How can a small protein grip a surface that offers so few side chains to hold? This site on an anti-sigma factor antagonist is largely helical, and its glycines and alanines leave shallow stretches between greasy side chains and negatively charged glutamates. A binder has to cover nonpolar surface without leaving those charges cut off from water or a partner.

The target sequence is: MELEIKKERIEKVTVLKIKGAINAHTVNEFEKTLEQCVENREYYLLIDCKELDYISSAGLGALMGVIEKIKSNNGDIKLCNTSNSVYRVFDILGFTELFEIFNSLEEGLKAFKKNG

The starting design, a 65-residue minibinder with three helices, is: MPSPNALSPEEQRRYARKMIRFFKSQGISEEKGADFLRRFLFYDGAEGAEEVLEEAIRLLRRAFA

Modelled complex:
């Protein structure tokens, strides 16, 4: 399985468009991208899952790896455009209790304006 | 799921520690934190997840002490 990540800045929000699969084999790539955002002081992250075909617990682990530092810098990680199958992974792992998941990129961007 | 989807015990421990730090920083209760750890560690069916969970629960309790 392959993983592609495209990064786009929209005002203060960094949008990470994920294509492919996040699993134990590809998660290091995802982690490095998240860490680079933190290093660049990009603390408002919106993960666009429109082309995300599969995610395992490794993907949750990667998000948990950076979320504390992002929150300590008054930022957040939000997600959008999850498929039904991907959403169920987040739900089973309790991710829906920890992160906000939106139905569209626009709703995710609006949520960052609402919170701050 | 195929073997590439499962975390090694060392990766499981690494992420569990990060999760515990996050739970403490956000005021997530010890009980709720334990539930998250269980879901995370057992989701992929990784061998040895029970031992990692026991270790993680001890670390969680120590962090909230």
């Amino acid at each position: 399985m392959e993983l592609e990540i495209k990064k786009e800045r929209i005002e203060k929000v960094t949008v990470l468009k994920i294509k492919g699969a996040i699993n134990a084999h590809t998660v290091n790539e995802f982690e490095k991208t998240l860490e680079q955002c933190v290093e660049n002081r990009e603390y408002y992250l919106l993960i666009d899952c429109k082309e995300l075909d599969y995610i395992s617990s490794a993907g949750l682990g990667a998000l948990m790896g950076v979320i504390e530092k992002i929150k300590s810098n008054n930022g957040d990680i939000k997600l959008c455009n999850t498929s039904n199958s991907v959403y169920r992974v987040f739900d089973i792992l309790g991710f829906t209790e920890l992160f906000e998941i939106f139905n569209s990129l626009e709703e995710g961007l609006k949520a960052f304006k609402k919170n701050g | 799921m195929p073997s590439p989807n499962a975390l090694s015990p060392e990766e499981q421990r690494r992420y569990a520690r990060k999760m515990i730090r996050f739970f403490k920083s956000q005021g997530i209760s010890e009980e709720k934190g334990a539930d998250f750890l269980r879901r995370f560690l057992f989701y992929d069916g990784a061998e040895g997840a029970e031992e990692v969970l026991e270790e993680a629960i001890r670390l969680l309790r120590r962090a909230f002490a």

All structures and binding effects here are computed estimates, which only experiments could confirm. Each candidate is made from, and compared with, the best design so far, called the incumbent. Edits are always to the binder.

What happens with K18Y, which puts a ring in place of a first-helix lysine lying against target Gly65? Computed binding goes up, and the candidate becomes the incumbent. Tyr18 covers target Met64 as well as Gly65. Glycine leaves the helix backbone exposed, and a flat ring probably covers it better than a flexible lysine does.

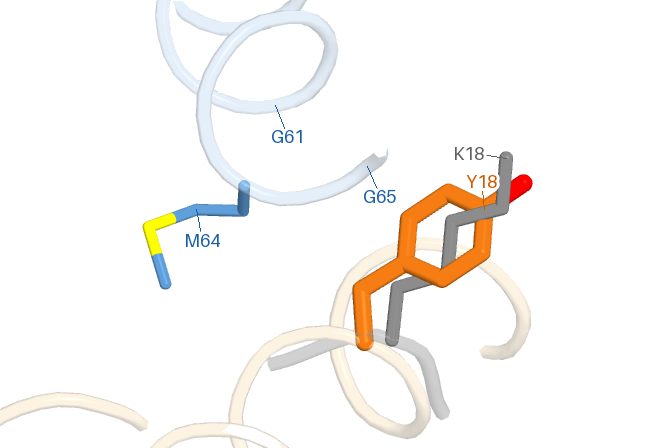
K18Y is shown near target Gly61, Met64 and Gly65, with the old side chain gray, the new one orange and target residues blue. The close-ups each come from a single predicted structure, whose polar contacts are dashed; a bond that most other predictions lack is treated as absent in the text.

How do R14I and F36N fare, replacing an arginine paired with target Glu31 and a second-helix ring resting on target Gly94, Glu97 and Leu98? The candidate ranks far lower and is dropped. No reliable bound structure emerges. Losing the salt bridge, the nonpolar cover or both could be responsible.

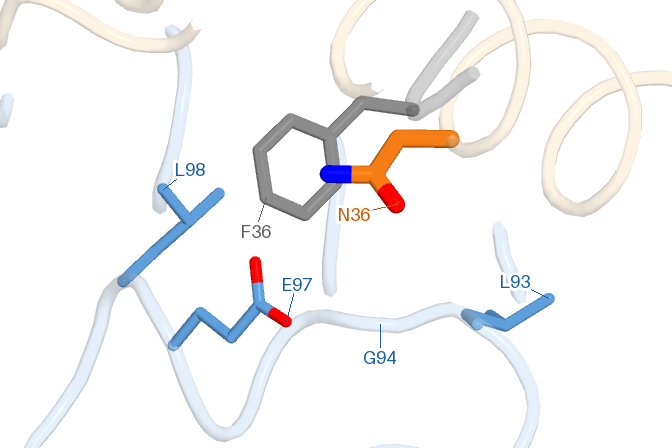
F36N is shown beside target Leu93, Gly94, Glu97 and Leu98.

What about Y15T, R21K and F22W, all in the first helix? Binder Tyr15 hydrogen-bonds to target Glu31 and covers Ala58 and Gly61; binder Arg21 pairs with target Glu68; binder Phe22 meets target Met64, Ile67 and Glu68. Computed binding goes down sharply, so the incumbent stays. The candidate cannot be placed with confidence, and the blame cannot be divided among the edits.

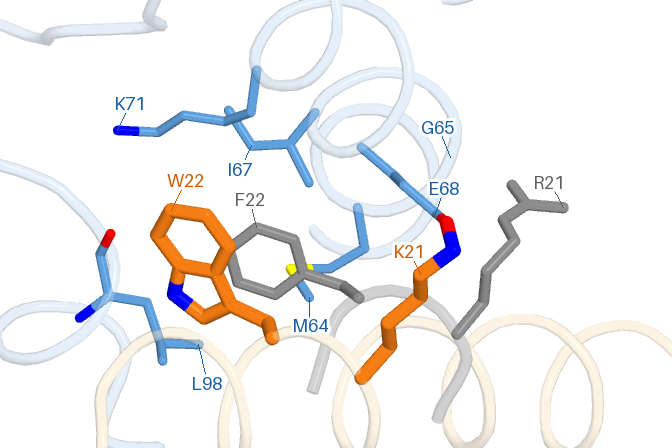
F22W and R21K appear with target Met64, Ile67, Glu68 and Leu98.

Where do M1I, S3Y and Y18W lead? Binder Met1 has no lasting contact, Ser3 hydrogen-bonds to target Tyr54, and binder Tyr18 covers target Met64 and Gly65. The ranking hardly moves, and the edits are not kept. Trp18 also reaches target Glu31 and Gly61, but binder Tyr3 only grazes Tyr54, and binder Phe36 loses target Glu97. Gains and losses may cancel.

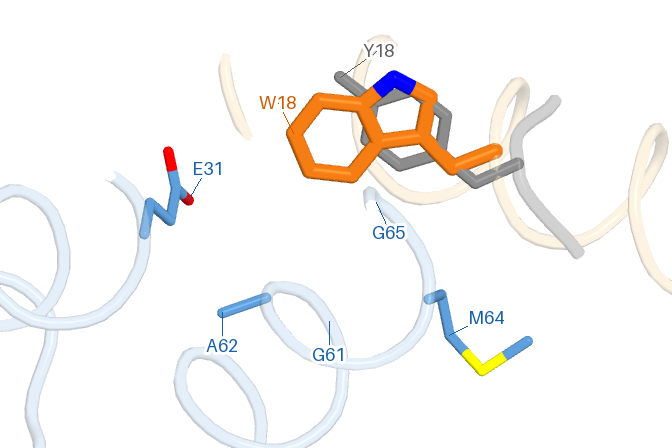
Y18W is shown with target Glu31, Gly61, Met64 and Gly65.

What follows from Y15F, removing the hydroxyl that bonds to target Glu31, together with F36Q, replacing the ring on target Gly94, Glu97 and Leu98? This candidate ranks lower and is set aside. Phe15 lies against target Glu31, Ala58 and Gly61, while binder Gln36 makes only a hydrogen bond to the Gly94 backbone. Either the missing hydroxyl or the lost packing could explain the drop.

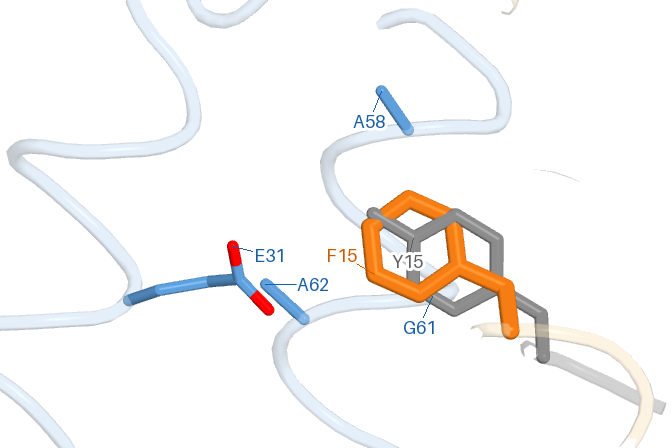
Y15F appears beside target Glu31, Ala58, Gly61 and Ala62.

Does M1L matter, at a chain end with no stable hold on the target? Computed binding is essentially unchanged, and the incumbent keeps its methionine. Leucine finds no steady partner either, which probably explains the tie.

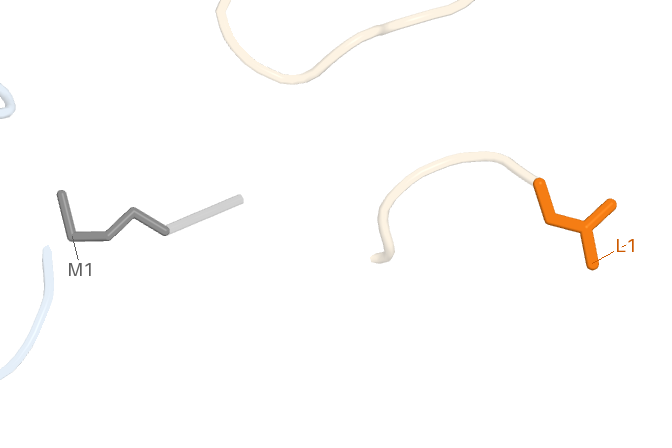
M1L is shown with the old binder laid onto the new pose and no target residue close enough to draw.

How does the design respond to L7M and E11Q? Binder Leu7 touches target Ala58 from the opening loop, while binder Glu11, in the first helix, has no regular partner. Computed binding goes up, and both edits carry forward. Met7 stays on Ala58, and Gln11 hydrogen-bonds to the backbone of target Ala24. Binder Tyr15 and Phe40 gain packing on target Glu31 and Leu60, respectively. An amide can donate a hydrogen bond where a carboxylate cannot, a plausible benefit, though neither edit is tested alone.

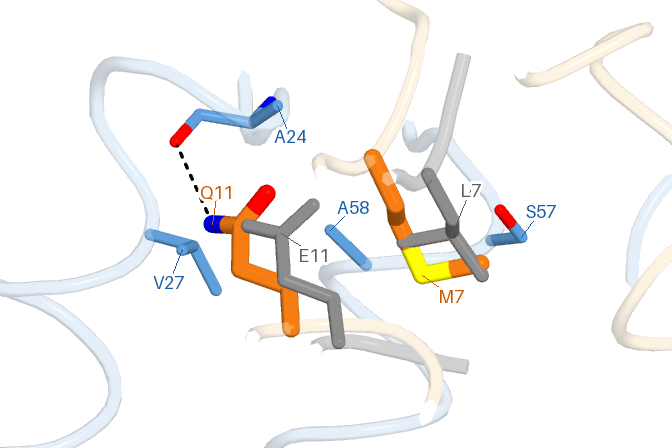
L7M and E11Q are shown with target Ala24, Val27, Ser57 and Ala58.

What comes of Y15L, K32R and F36Y? Binder Tyr15 engages target Glu31, Ala58 and Gly61; binder Lys32 pairs with target Glu97; binder Phe36 covers target Gly94 and Leu98. The candidate ranks far lower and is discarded. Arg32 keeps the salt bridge and Tyr36 adds a hydrogen bond to Glu97, but Leu15 reaches only Gly61. Binder Phe40 gains contacts while Tyr18, Met19 and Phe22 each lose some, suggesting a first helix that sits less snugly.

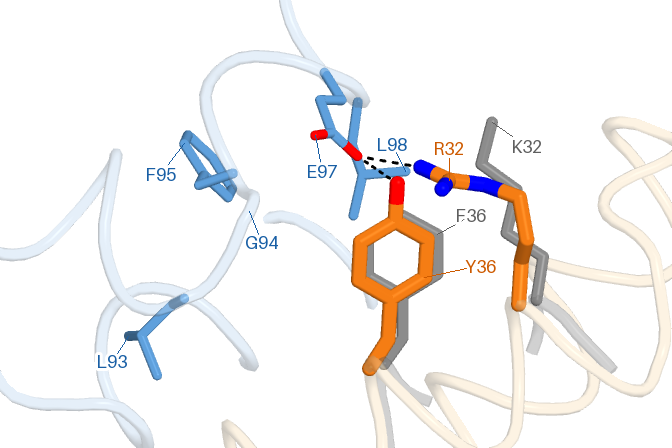
F36Y and K32R appear near target Gly94, Glu97 and Leu98.

What do F40L and L59A bring? Binder Phe40, in the second helix, touches target Ser57, Leu60 and Gly61, whereas binder Leu59, in the third, has no steady contact. The pair ranks higher, giving a new incumbent. Leu40 retains Ser57 and Gly61, and binder Asn5 and Tyr43 pick up target Ser56 and Ser57, respectively. Smaller side chains may let the binder settle closer, but either edit could be the cause.

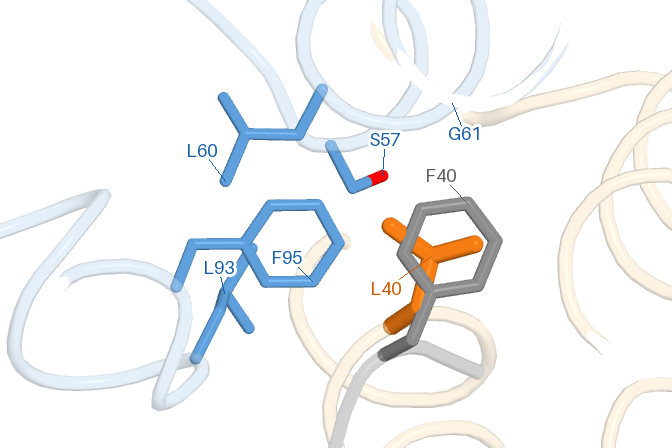
F40L is shown among target Ser57, Leu60, Gly61, Leu93 and Phe95.

And S3N with Y43F? Binder Ser3 now has no lasting contact, while Tyr43, in the second helix, rests on target Ser57, Val89, Ile92 and Leu93. Computed binding goes up, and both edits stay. Phe43 keeps the same partners and Asn3 has none. Binder Asn5 and Arg39 lose hydrogen bonds, and Leu40 loses target Gly61, so the contacts do not explain the gain. Perhaps this greasy patch prefers a ring without a hydroxyl.

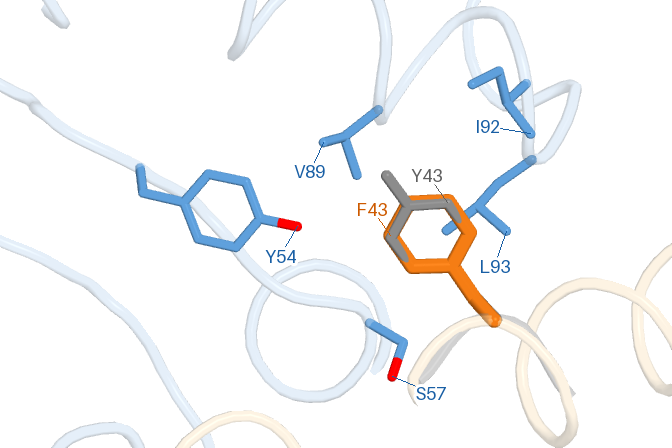
Y43F appears with target Ser57, Val89, Ile92 and Leu93.

What does F22V do to a position that spans target Met64, Ile67, Glu68 and Leu98? It sends computed binding down steeply, and Phe22 is retained. Valine reaches only Met64 and Ile67, and binder Phe36 also loses Leu98. A salt bridge gained by binder Arg21 and a backbone hydrogen bond gained by Leu40 do not compensate. Valine seems too short to fill this space.

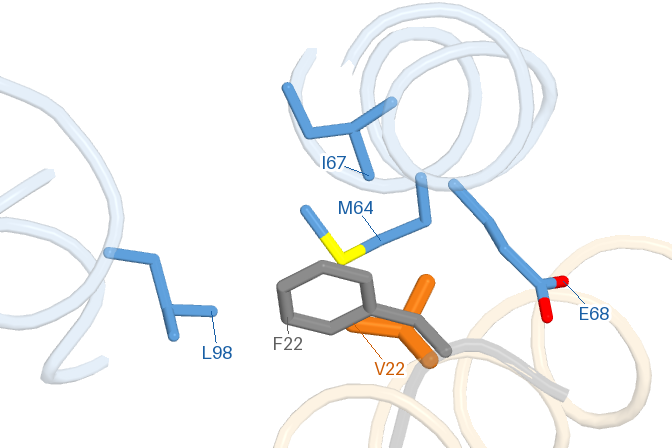
F22V is shown against target Met64, Ile67, Glu68 and Leu98.

How does the opening loop take N5H and A6M? Binder Asn5 lies on target Tyr54 and Ser56, and binder Ala6 brushes target Ala24. This candidate ranks far lower, leaving the incumbent in place. His5 only skims target Asn23, Ala24 and Tyr54, and binder Met6 adds no firmer contact. The bulkier pair may keep the loop from seating.

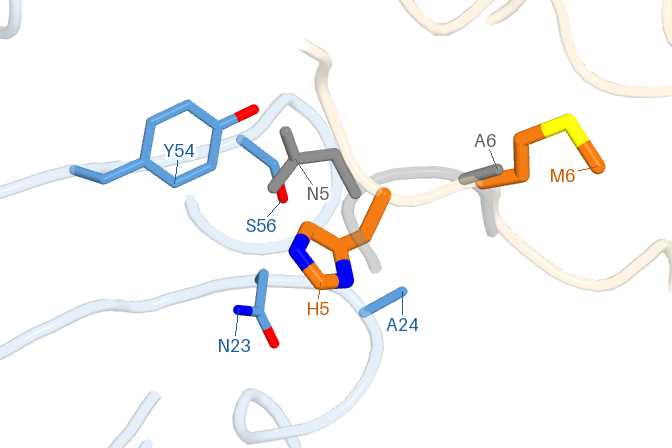
N5H and A6M appear beside target Asn23, Ala24, Tyr54 and Ser56.

What is the effect of M1N at the chain's start, with R58A and F64L in the third helix, where none of the old residues steadily touches the target? Computed binding goes up, and all three join the incumbent. The new residues also lack steady contacts, but binder Arg39 regains its hydrogen bond to the backbone of target Ile92, and binder Leu40 gains a backbone hydrogen bond to target Ser57. The effect is presumably indirect, and its source is unclear.

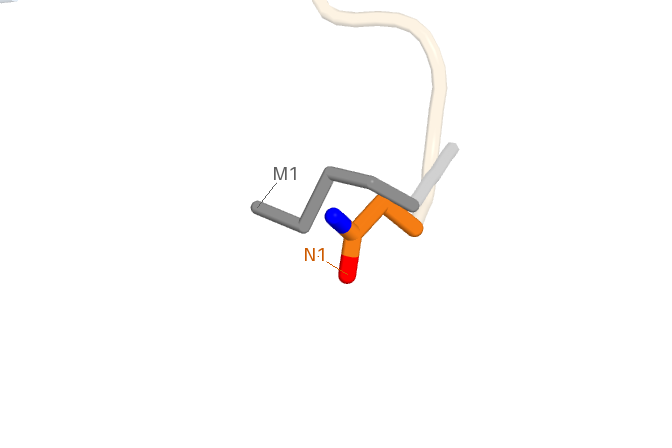
M1N is shown with no target residue near enough to draw.

What does Y15F do alone, now that the tyrosine covers target Val27, Glu31, Ala58, Gly61 and Ala62 and hydrogen-bonds to Glu31? The candidate ranks about level, so Tyr15 stays. Phenylalanine preserves all the packing, and binder Arg14 gains a hydrogen bond to target Asn28. The hydroxyl appears dispensable, which points to F36Q as the likelier cause of the drop when these two edits came together.

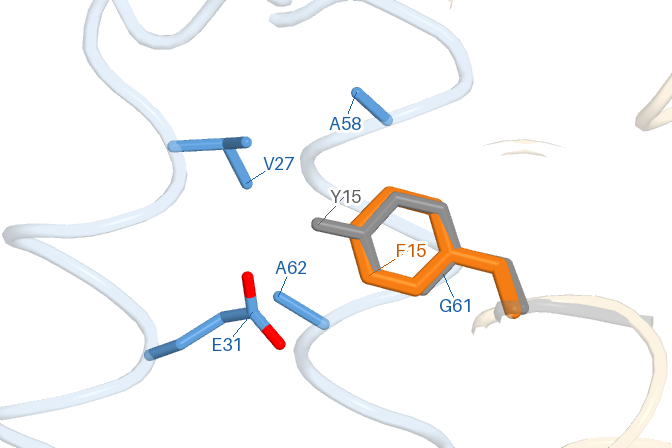
Y15F is shown with target Val27, Glu31, Ala58, Gly61 and Ala62.

How do M7A and F22W compare, shrinking the residue on target Ala58 and enlarging the ring on target Met64, Ile67, Glu68 and Leu98? They rank far lower, and neither is kept. Binder Ala7 merely grazes target Ala24, and binder Trp22 trades target Leu98 for Lys71. The binder's Pro4 and Asn5 also change partners. A displaced loop, an oversized ring or both may be at fault.

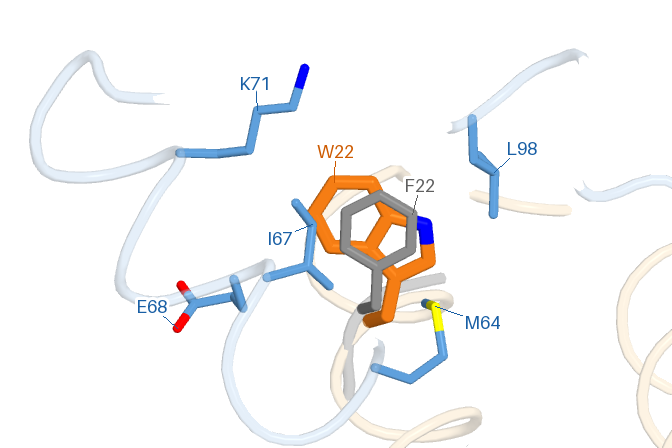
F22W appears near target Met64, Ile67, Glu68, Lys71 and Leu98.

What if Y15L alone replaces the ring lying over target Val27, Glu31, Ala58, Gly61 and Ala62? Computed binding goes down a long way, and the incumbent stands. Leucine makes only glancing contact with target Ser57 and Gly61. Binder Phe22 and Ser25 lose contacts as Phe36 and Leu40 gain some, as though the binder tilts toward its second helix. Being nonpolar is apparently not enough without the ring's breadth.

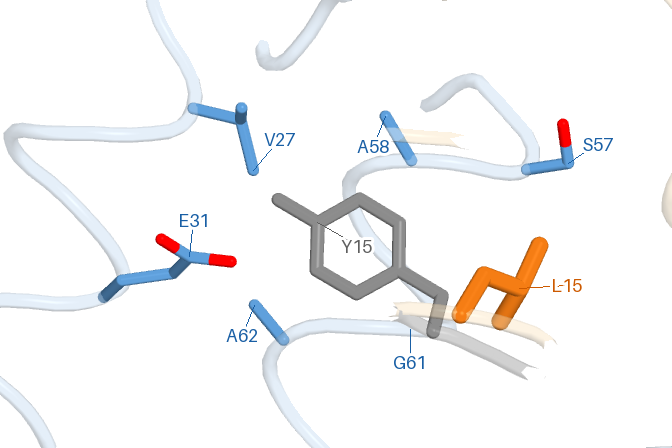
Y15L is shown beside target Val27, Glu31, Ser57, Ala58 and Gly61.

Where do M7P and F42R leave the design? Binder Met7 rests on target Ala58, while binder Phe42, in the second helix, has no stable contact. The candidate ranks lower and is passed over. Pro7 only brushes target Ala24 and Ser57, and binder Arg42 finds no partner. Binder Asn5 loses target Ser56, and binder Tyr15 loses target Val27 and Ala62. Proline may distort the loop, though the arginine could contribute.

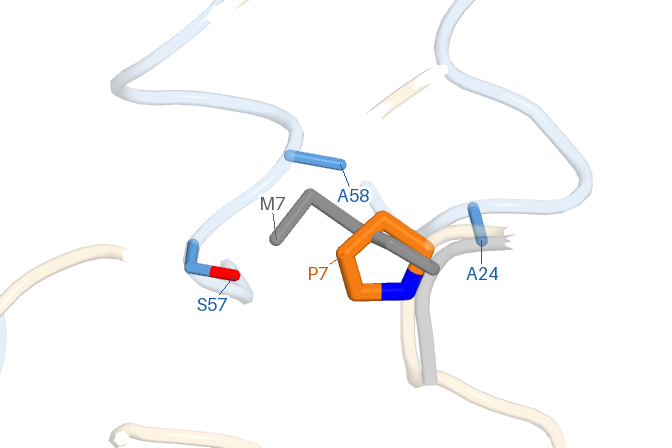
M7P appears with target Ala24, Ser57 and Ala58.

What results from Y15E, which puts a carboxylate in place of the ring on target Glu31 and its small nonpolar neighbors? Computed binding goes down heavily, and the edit is rejected. No dependable bound arrangement is predicted. Glutamate gives up the flat surface and would probably be repelled by Glu31 as well.

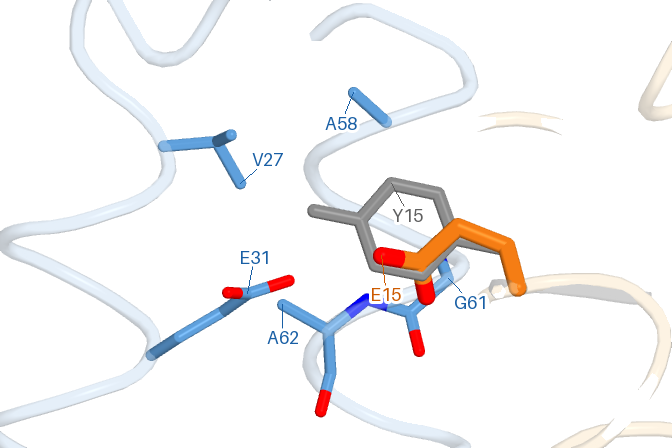
Y15E is shown near target Val27, Glu31, Ala58, Gly61 and Ala62.

The best design overall is thus the incumbent carrying M1N, S3N, L7M, E11Q, K18Y, F40L, Y43F, R58A, L59A and F64L. It ranks far higher than the start, and its interface is confidently predicted.

Its sequence is: NPNPNAMSPEQQRRYARYMIRFFKSQGISEEKGADFLRRLLFFDGAEGAEEVLEEAIAALRRALA

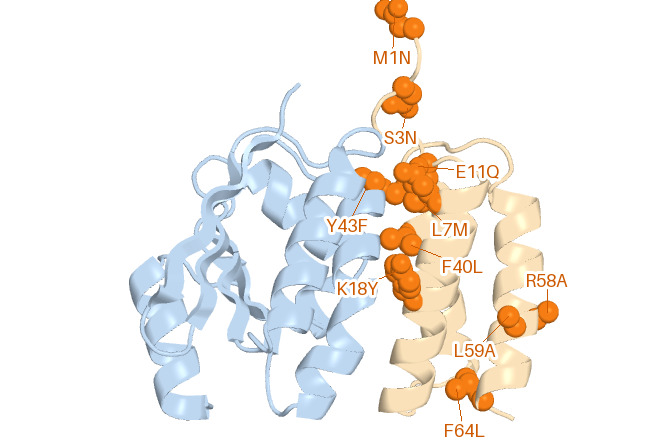
The whole final complex is shown with the target pale blue, the binder pale orange and side chains that differ from the start as orange spheres.

What, then, does this target want? The predictions favor a row of aromatic rings along the binder's first helix: tyrosine or phenylalanine at 15 over target Ala58 and Gly61, tyrosine at 18 over target Met64 and Gly65, and phenylalanine at 22 reaching target Ile67 and Leu98. On the second helix they favor nonpolar Phe36, Leu40 and Phe43, although that evidence comes from combined edits. The same caution applies to the binder's Asn5 and Met7 in the opening loop, and to Gln11 on the backbone of target Ala24. Around this core, binder Arg14, Arg21 and Lys32 pair with target Glu31, Glu68 and Glu97, respectively, and binder Asp44 hydrogen-bonds to target Ser57, though none is tested alone.

The clearest things to avoid are leucine or an acid at binder position 15 and a short side chain at 22. Candidates with polar groups at 36, tryptophan at 22, more bulk at 5 and 6, or alanine or proline at 7 also rank lower, always alongside other edits. Overall, the predictions favor flat rings over the target's small residues, with complementary charges at the rim.